User: The target is the urease accessory protein UreE: MLLIEHRYDGPDETTKTLTLSFDQRTKSRLRTQLDSGEAVGLFLPRGTILRGGQRLLADDGGVVEVCSAIESLLEARCDNLLDLTRAAYHLGNRHVAVQVGSDTRGGWLRIAADHVLQEMLEGLGCAVEAIDAPFEPEAGAYAGGHHHHHADSPERRGPRIHEYRHNA

The starting design is a 72-residue minibinder: GKKERLKRKIIELYKIVKRAVASGKKPEKLKREIVRQLKKIHMEMIDNFPDDEELERYVQKLMRVYSKYMAL

A model of the two together, with the target as the first chain:
Amino acid sequence: MLLIEHRYDGPDETTKTLTLSFDQRTKSRLRTQLDSGEAVGLFLPRGTILRGGQRLLADDGGVVEVCSAIESLLEARCDNLLDLTRAAYHLGNRHVAVQVGSDTRGGWLRIAADHVLQEMLEGLGCAVEAIDAPFEPEAGAYAGGHHHHHADSPERRGPRIHEYRHNA
Amino acid sequence: GKKERLKRKIIELYKIVKRAVASGKKPEKLKREIVRQLKKIHMEMIDNFPDDEELERYVQKLMRVYSKYMAL
Repeated sequence: MLLIEHRYDGPDETTKTLTLSFDQRTKSRLRTQLDSGEAVGLFLPRGTILRGGQRLLADDGGVVEVCSAIESLLEARCDNLLDLTRAAYHLGNRHVAVQVGSDTRGGWLRIAADHVLQEMLEGLGCAVEAIDAPFEPEAGAYAGGHHHHHADSPERRGPRIHEYRHNA
Repeated sequence: GKKERLKRKIIELYKIVKRAVASGKKPEKLKREIVRQLKKIHMEMIDNFPDDEELERYVQKLMRVYSKYMAL
């Protein structure tokens, strides 16, 4: 079983991929499988939240790229900015993880599929569509999301169990 | 229980690594054994104690002395 303790910022090519849901990407301690089926344990700095495209260093020297899994989501859109703002407020007040975005049709909110929340959003006047897409919710602005620059601390490269030298 | 046994393993390995640092020597057989035990401890924390702050502090202390050992 592989062990992953650190992010990787070096020049070496990705050799392995790890596809994870958002819920899994919030767990700094996780036993899972690489996309190859190889067993892996994550032991990352406490409070680490992984995003799609980030890379990790495995104890065999392999470079692992995180991929965001396709998840069942609801996408909410509203006819005007005020209604969309109210929808975002009510989702935030319920501590719902929300991805925010926009495109040529305007702003949108995405959440994990939830029938009760769908009814709430429709009751607020939003149009809600079920989609399958990667989920990248907004980072928390305070302690609930482990927000702040310590997650990107220059001391992120702590001691490792293994020193590995690749001939690749 | 399981937590107290794991805490004891961490403390025992800490003592072994601390003595190894004091010796100033890094024989390959001892290094491999330390690495093997460290990996087992990390895996046990992943599987059984993913959110335990006390064990985290013990492991952090162990990893600091292990860093000194690797620097020999």

Where does it sit?

Reply: Its second and third helices and their connecting loop lie against the target's strands. There the target offers hydrophobic Met1, Leu3 and Phe43, acidic Glu5 and Asp59, and basic Arg29, Arg31 and Arg46. The target's tail, around Ile161, also touches the binder. Every structure and binding effect described here is predicted, and none is measured.

User: Binder Val35, in the second helix, rests against target Ile161. What does Val35 to Ile do?

Reply: It is expected to make little difference, so the parent sequence, meaning the best design so far, stays. The larger isoleucine only grazes target Ile161 and His162.

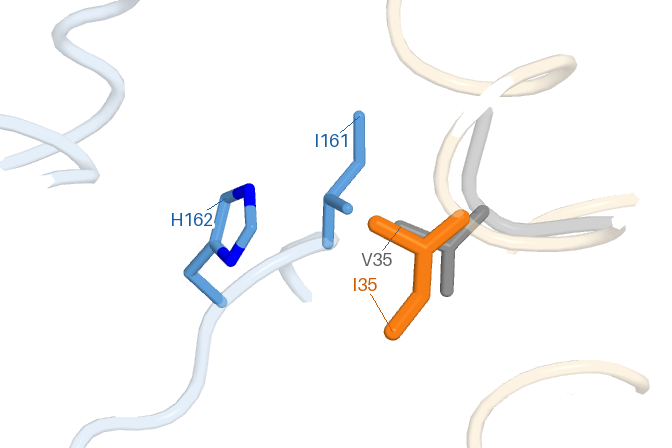
Val35 to Ile near target Ile161 and His162, with the old side chain gray, the new one orange and target residues blue. Here and below, any dashes link polar atoms that lie close in one sampled model; the discussion ignores those that don't recur across predictions.

User: In the third helix, binder Glu56 forms salt bridges with target Arg29 and Arg46. What about Glu56 to Asp?

Reply: This swap is expected to help, and it enters the parent sequence. The shorter acid keeps only the bridge to Arg29, and binder Tyr66 loses its hydrogen bond to the backbone of target Ile161. These contacts don't explain the gain.

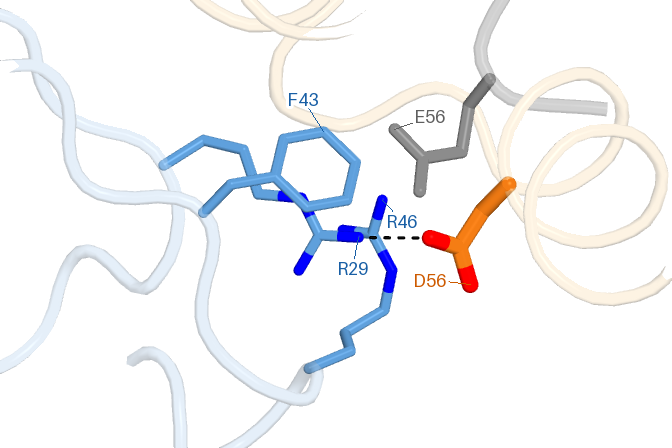
Glu56 to Asp, with target Arg29, Phe43 and Arg46.

User: Binder Met43, in the second helix, lies against target Met1 and Leu3. How does Met43 to Gln fare?

Reply: It is expected to hurt badly. No reliable placement of the binder emerges, perhaps because a polar amide suits that oily patch poorly.

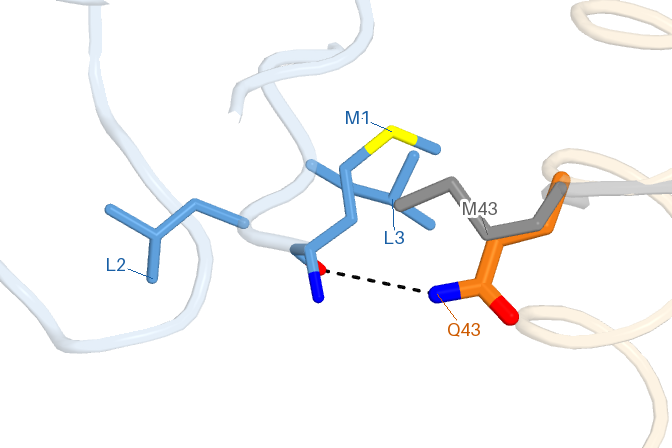
Met43 to Gln, with target Met1, Leu2 and Leu3.

User: A turn along, binder Asp47 makes a salt bridge with target Arg31. And Asp47 to Glu?

Reply: Although the charge is preserved, this is expected to hurt severely. The binder's position becomes uncertain, leaving no trustworthy contacts to show why one extra carbon costs so much.

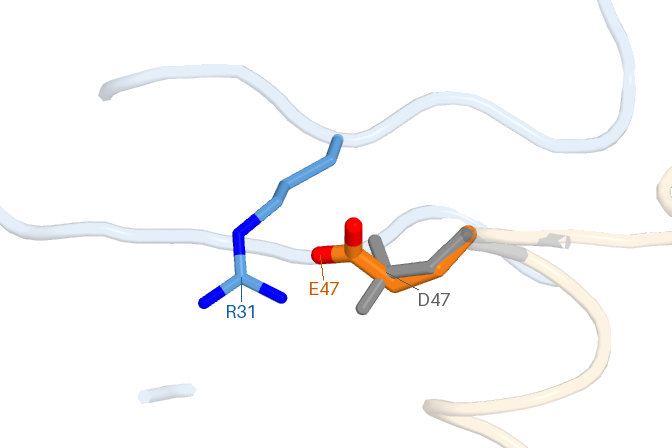
Asp47 to Glu, laid onto the earlier design's pose, with target Arg31.

User: Binder Lys39, in the second helix, touches target Leu3, bridges to Asp59 and hydrogen-bonds to Met1's backbone. Binder Pro50, in the loop, meets target Arg29, and its backbone bonds to Arg46. What of Lys39 to Gly with Pro50 to Gln?

Reply: Together they are expected to hurt greatly, and no clear binding mode remains. Glycine removes a charge and may loosen the helix, while losing proline may relax the loop, but this trial cannot separate the two.

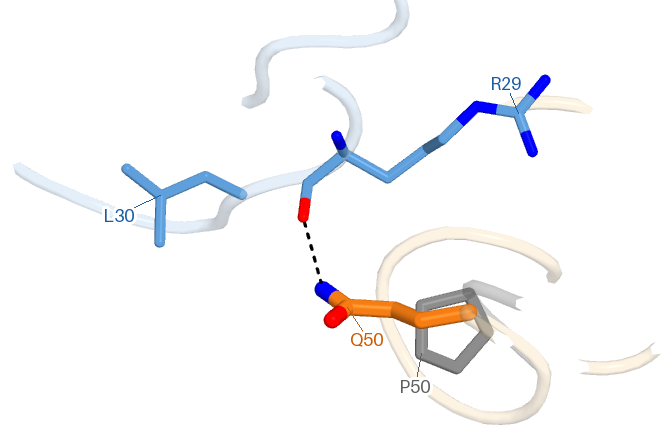
Pro50 to Gln, with target Arg29 and Leu30.

User: Binder Ile46, in the second helix, nestles among target residues 29 to 31 and 41 to 43, while binder Asp47 pairs with target Arg31. What about Ile46 to Met plus Asp47 to Lys?

Reply: The pair is expected to hurt a great deal, leaving the pose in doubt. Methionine may fit the strands less well than branched isoleucine, or lysine may repel Arg31.

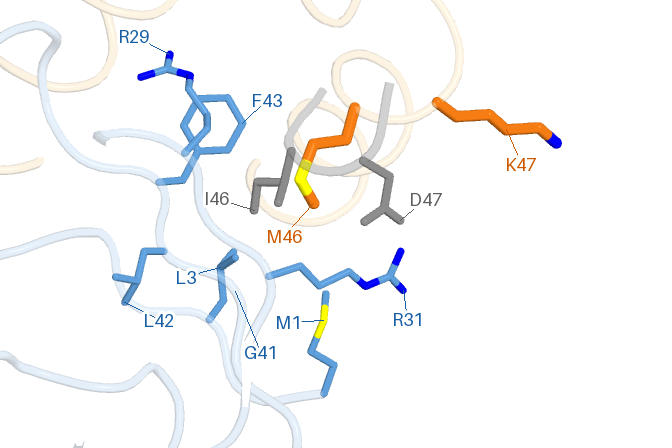
Ile46 to Met and Asp47 to Lys, with target residues including Arg31, Gly41 and Phe43.

User: Binder Met45, in the same helix, touches target Phe43. Suppose Met45 to Tyr comes with Asp47 to Tyr, replacing target Arg31's partner?

Reply: That is expected to hurt. The binder shifts, with Tyr45 meeting target Arg29 and Phe43 and hydrogen-bonding to Arg46, and Tyr47 lying against target Arg31. Other contacts form too, but binder Lys39 loses target Met1 and Leu3, and binder Ile46 loses target Leu30. The rings may gain their contacts by displacing better ones.

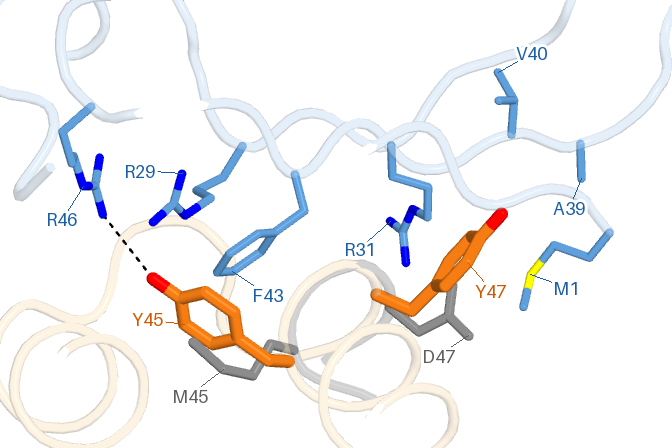
Met45 to Tyr and Asp47 to Tyr near target Arg29, Arg31, Phe43 and Arg46, with the old binder laid onto the new pose.

User: What about Met43 to Gln with Asp47 to Gly, where the binder meets target Met1, Leu3 and Arg31?

Reply: These are expected to hurt heavily, and the binder has no dependable placement. Gln43 does that alone, so glycine's share is unknown.

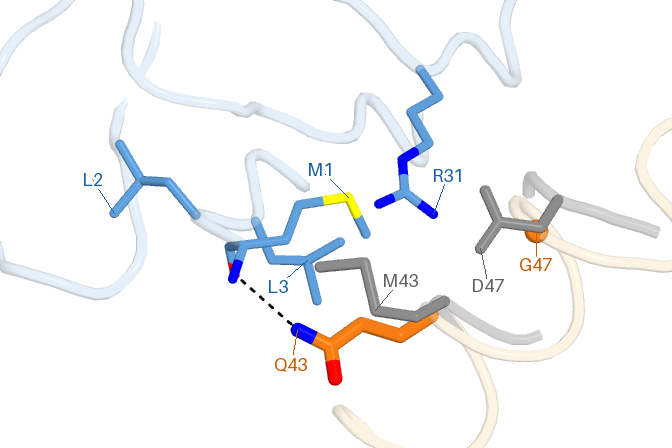
Met43 to Gln and Asp47 to Gly, with target Met1, Leu3 and Arg31.

User: And Pro50 to Glu alone, at the loop's contact with target Arg29 and Arg46?

Reply: It is expected to hurt sharply, with no convincing pose. An acid looks attractive beside arginines, but proline's ring may matter more for shaping the loop, which would also fit the Gln50 trial.

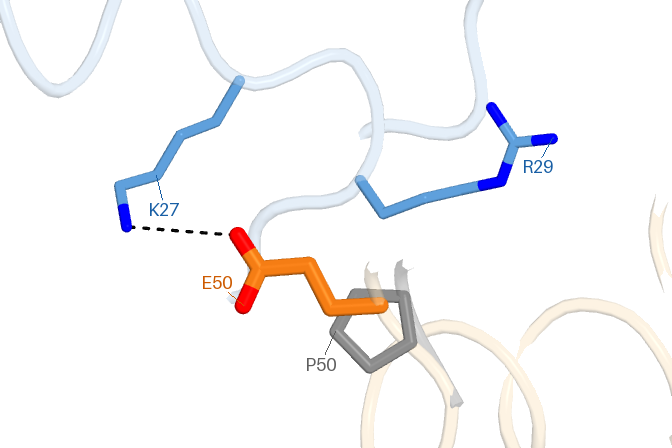
Pro50 to Glu, with target Lys27 and Arg29.

User: Binder His42, in the second helix, contacts target Leu3, Glu5 and Phe43, hydrogen-bonding to Glu5. What does His42 to Gln do?

Reply: It is expected to help greatly, and it joins the parent sequence. Glutamine keeps Leu3, Phe43 and the hydrogen bond. The pose shifts, bringing binder Met63 onto target Phe43 and taking binder Met43 off target Leu3. A flexible chain may fit here more easily than a ring.

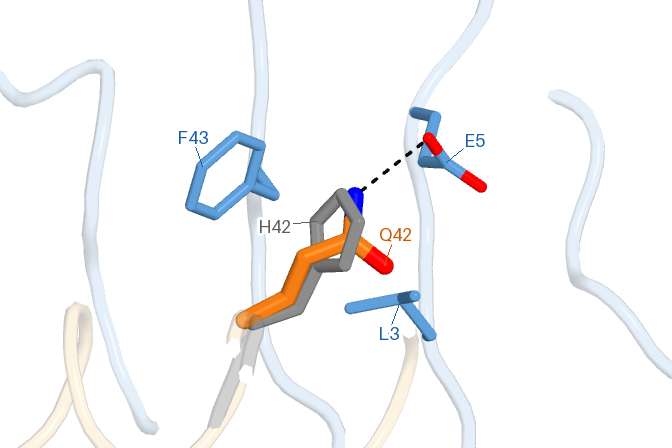
His42 to Gln, with target Leu3, Glu5 and Phe43.

User: Binder Lys39 still holds target Met1, Leu3 and Asp59, and binder Asp56 now bridges target Arg29 and Arg46. How about Lys39 to Arg with Asp56 to Asn?

Reply: This combination is expected to hurt badly. Arg39 touches target Leu3 and bridges Glu5 and Asp59, but loses the backbone bond to Met1. Neutral Asn56 hydrogen-bonds to target Arg29 and leans on Arg46. Binder Ile46 also loses target Leu42, and binder Met63 loses target Phe43. The missing backbone bond or the missing negative charge could be responsible.

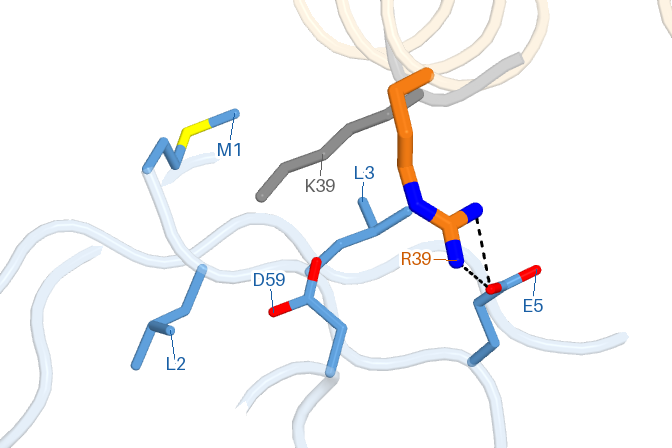
Lys39 to Arg, with target Met1, Leu3, Glu5 and Asp59.

User: Binder Gln37, in the second helix, has no lasting target contact. What if Gln37 to Leu accompanies Asp56 to Glu, beside target Arg29 and Arg46?

Reply: No real change is expected, and neither swap is kept. Leu37 finds no steady partner, while Glu56 bridges Arg29 and rests on Arg46. Either acid seems workable in this setting.

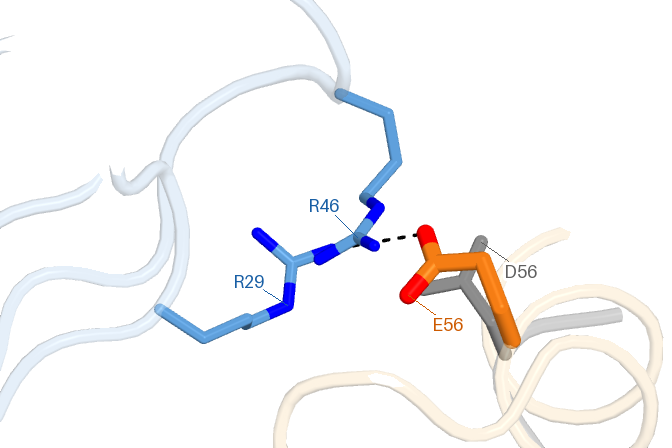
Asp56 to Glu, with target Arg29 and Arg46.

User: In the binder's loop, Asp51 now just brushes target Arg46, and Asp52 has no regular target contact. What about Asp51 to Gln with Asp52 to Ala?

Reply: Removing both acids is expected to hurt. Each new residue only skims Arg46. Negative charge near the target's arginines may be useful even without a fixed salt bridge.

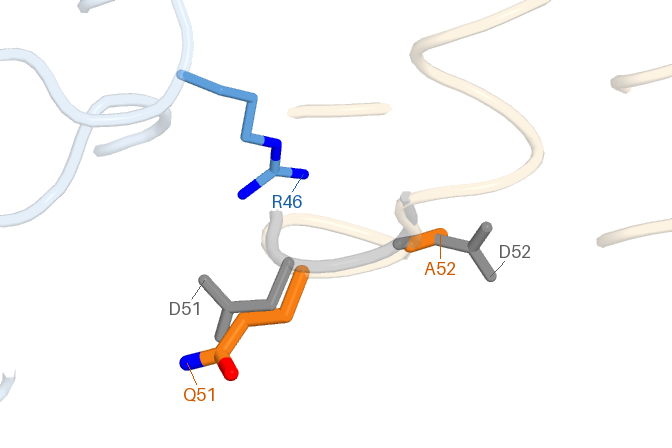
Asp51 to Gln and Asp52 to Ala near target Arg46, with the old binder laid onto the new pose.

User: Binder Val59, in the third helix, sits against target Phe43. And Val59 to Phe?

Reply: The swap is expected to hurt. The new ring still meets target Phe43, but binder Met63 no longer does, which suggests crowding.

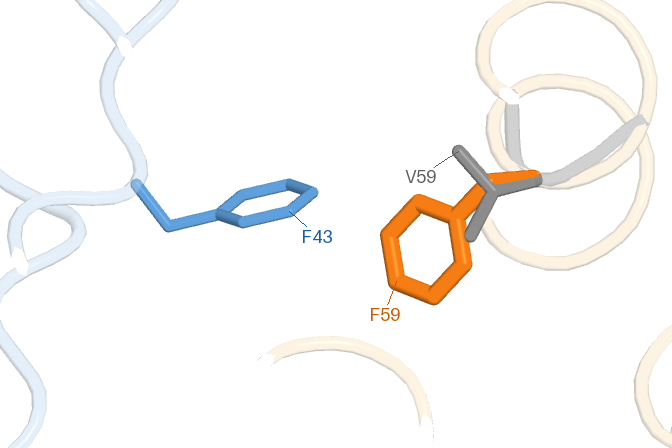
Val59 to Phe near target Phe43, with the old binder laid onto the new pose.

User: Binder Lys40, in the second helix, makes no stable target contact, while binder Met63, in the third, touches target Phe43. What of Lys40 to Ala with Met63 to Lys?

Reply: They are expected to help, and both pass into the parent sequence. Ala40 stays unengaged, while Lys63 forms a salt bridge with target Glu5. That bridge is a plausible cause, though neither swap is tested alone.

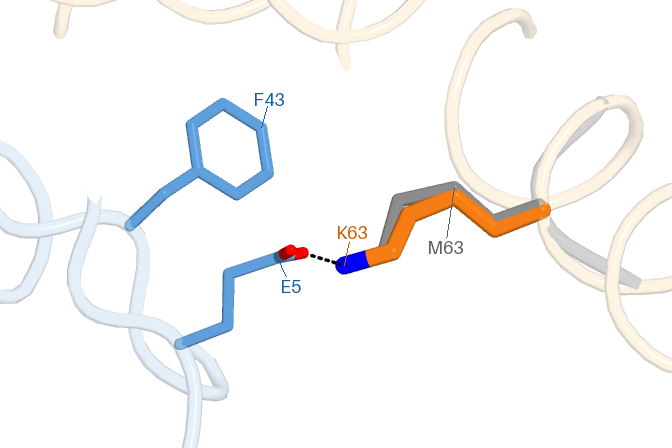
Met63 to Lys near target Glu5 and Phe43, with the old binder laid onto the new pose.

User: Binder Asp47 still pairs with target Arg31. What does Asp47 to Ile do?

Reply: Predicted binding stays about level, so aspartate remains. Isoleucine makes only glancing contact with target Met1 and Arg31, but the pose shifts and binder Asp56 gains a bridge to target Arg46, which may compensate. The Arg31 bridge appears dispensable in this parent sequence.

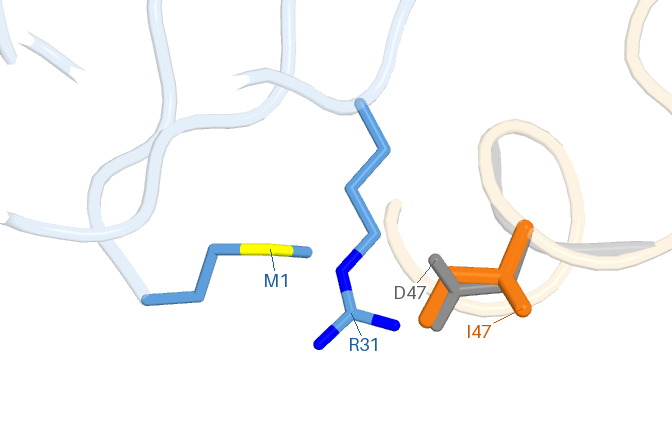
Asp47 to Ile near target Met1 and Arg31, with the old binder laid onto the new pose.

User: Binder Gln42 lies on target Leu3 and Phe43 and hydrogen-bonds to Glu5. How does Gln42 to Glu fare?

Reply: It is expected to be roughly neutral, and glutamine stays. Glutamate keeps the packing but trades the hydrogen bond for a like charge beside Glu5. Shape may therefore matter more here than that bond.

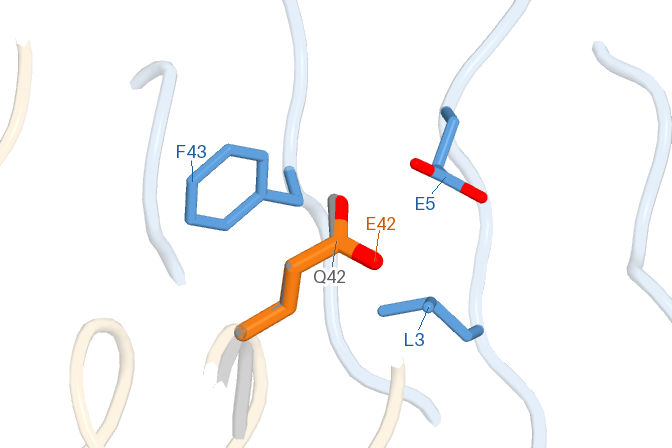
Gln42 to Glu near target Leu3, Glu5 and Phe43, with the old binder laid onto the new pose.

User: Binder Glu12, in the first helix, has no consistent target contact. What about Glu12 to Arg?

Reply: It is expected neither to help nor to hurt, and it is not kept. Arginine also stays clear of the target, probably too distant for the charge reversal to matter.

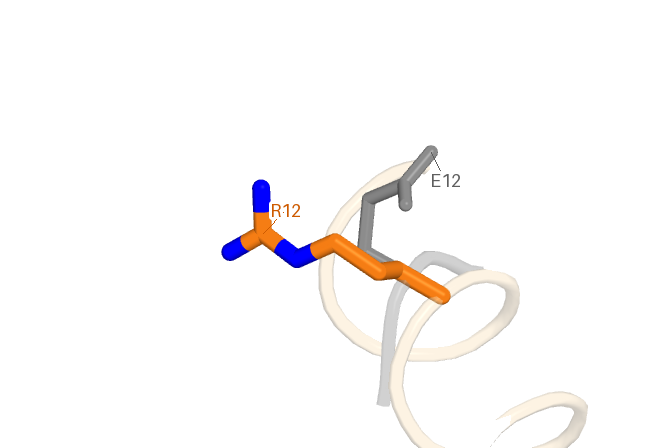
Glu12 to Arg, with no target residue close enough to draw.

User: Which design comes out best?

Reply: The best carries His42 to Gln, Glu56 to Asp, Lys40 to Ala and Met63 to Lys, and is predicted to bind far better than the starting design: GKKERLKRKIIELYKIVKRAVASGKKPEKLKREIVRQLKAIQMEMIDNFPDDEELDRYVQKLKRVYSKYMAL

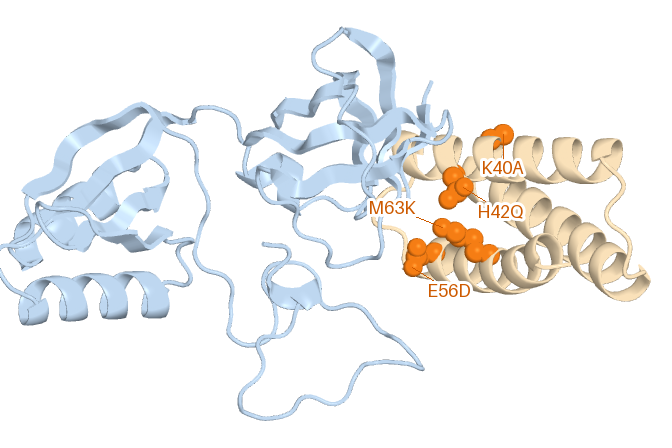
The final complex, with the target pale blue, the binder pale orange and side chains that differ from the start as orange spheres.

User: So what does this target want from a binder?

Reply: The predictions favor a hydrophobic center, with binder Met43 on target Met1 and Leu3, binder Ile46 across the strands, and binder Met45 and Val59 on target Phe43. At binder position 42, they prefer glutamine or the similarly shaped glutamate to histidine.

Around that center they favor complementary charges. Binder Lys39 reaches target Asp59 and the Met1 backbone, and binder Lys63 reaches target Glu5. Facing the target's arginines, the binder does best with an acid at 56, an acidic loop that retains Pro50, and aspartate at 47, although isoleucine is tolerated there in the final design.

They disfavor glutamine at binder position 43, glutamate at 47 or 50, and phenylalanine at 59. Paired swaps also caution against tyrosines at 45 and 47, and against replacing Lys39 or Ile46. Even a swap that preserves charge or adds contacts can weaken predicted binding, so each is best judged by what happens across the whole interface.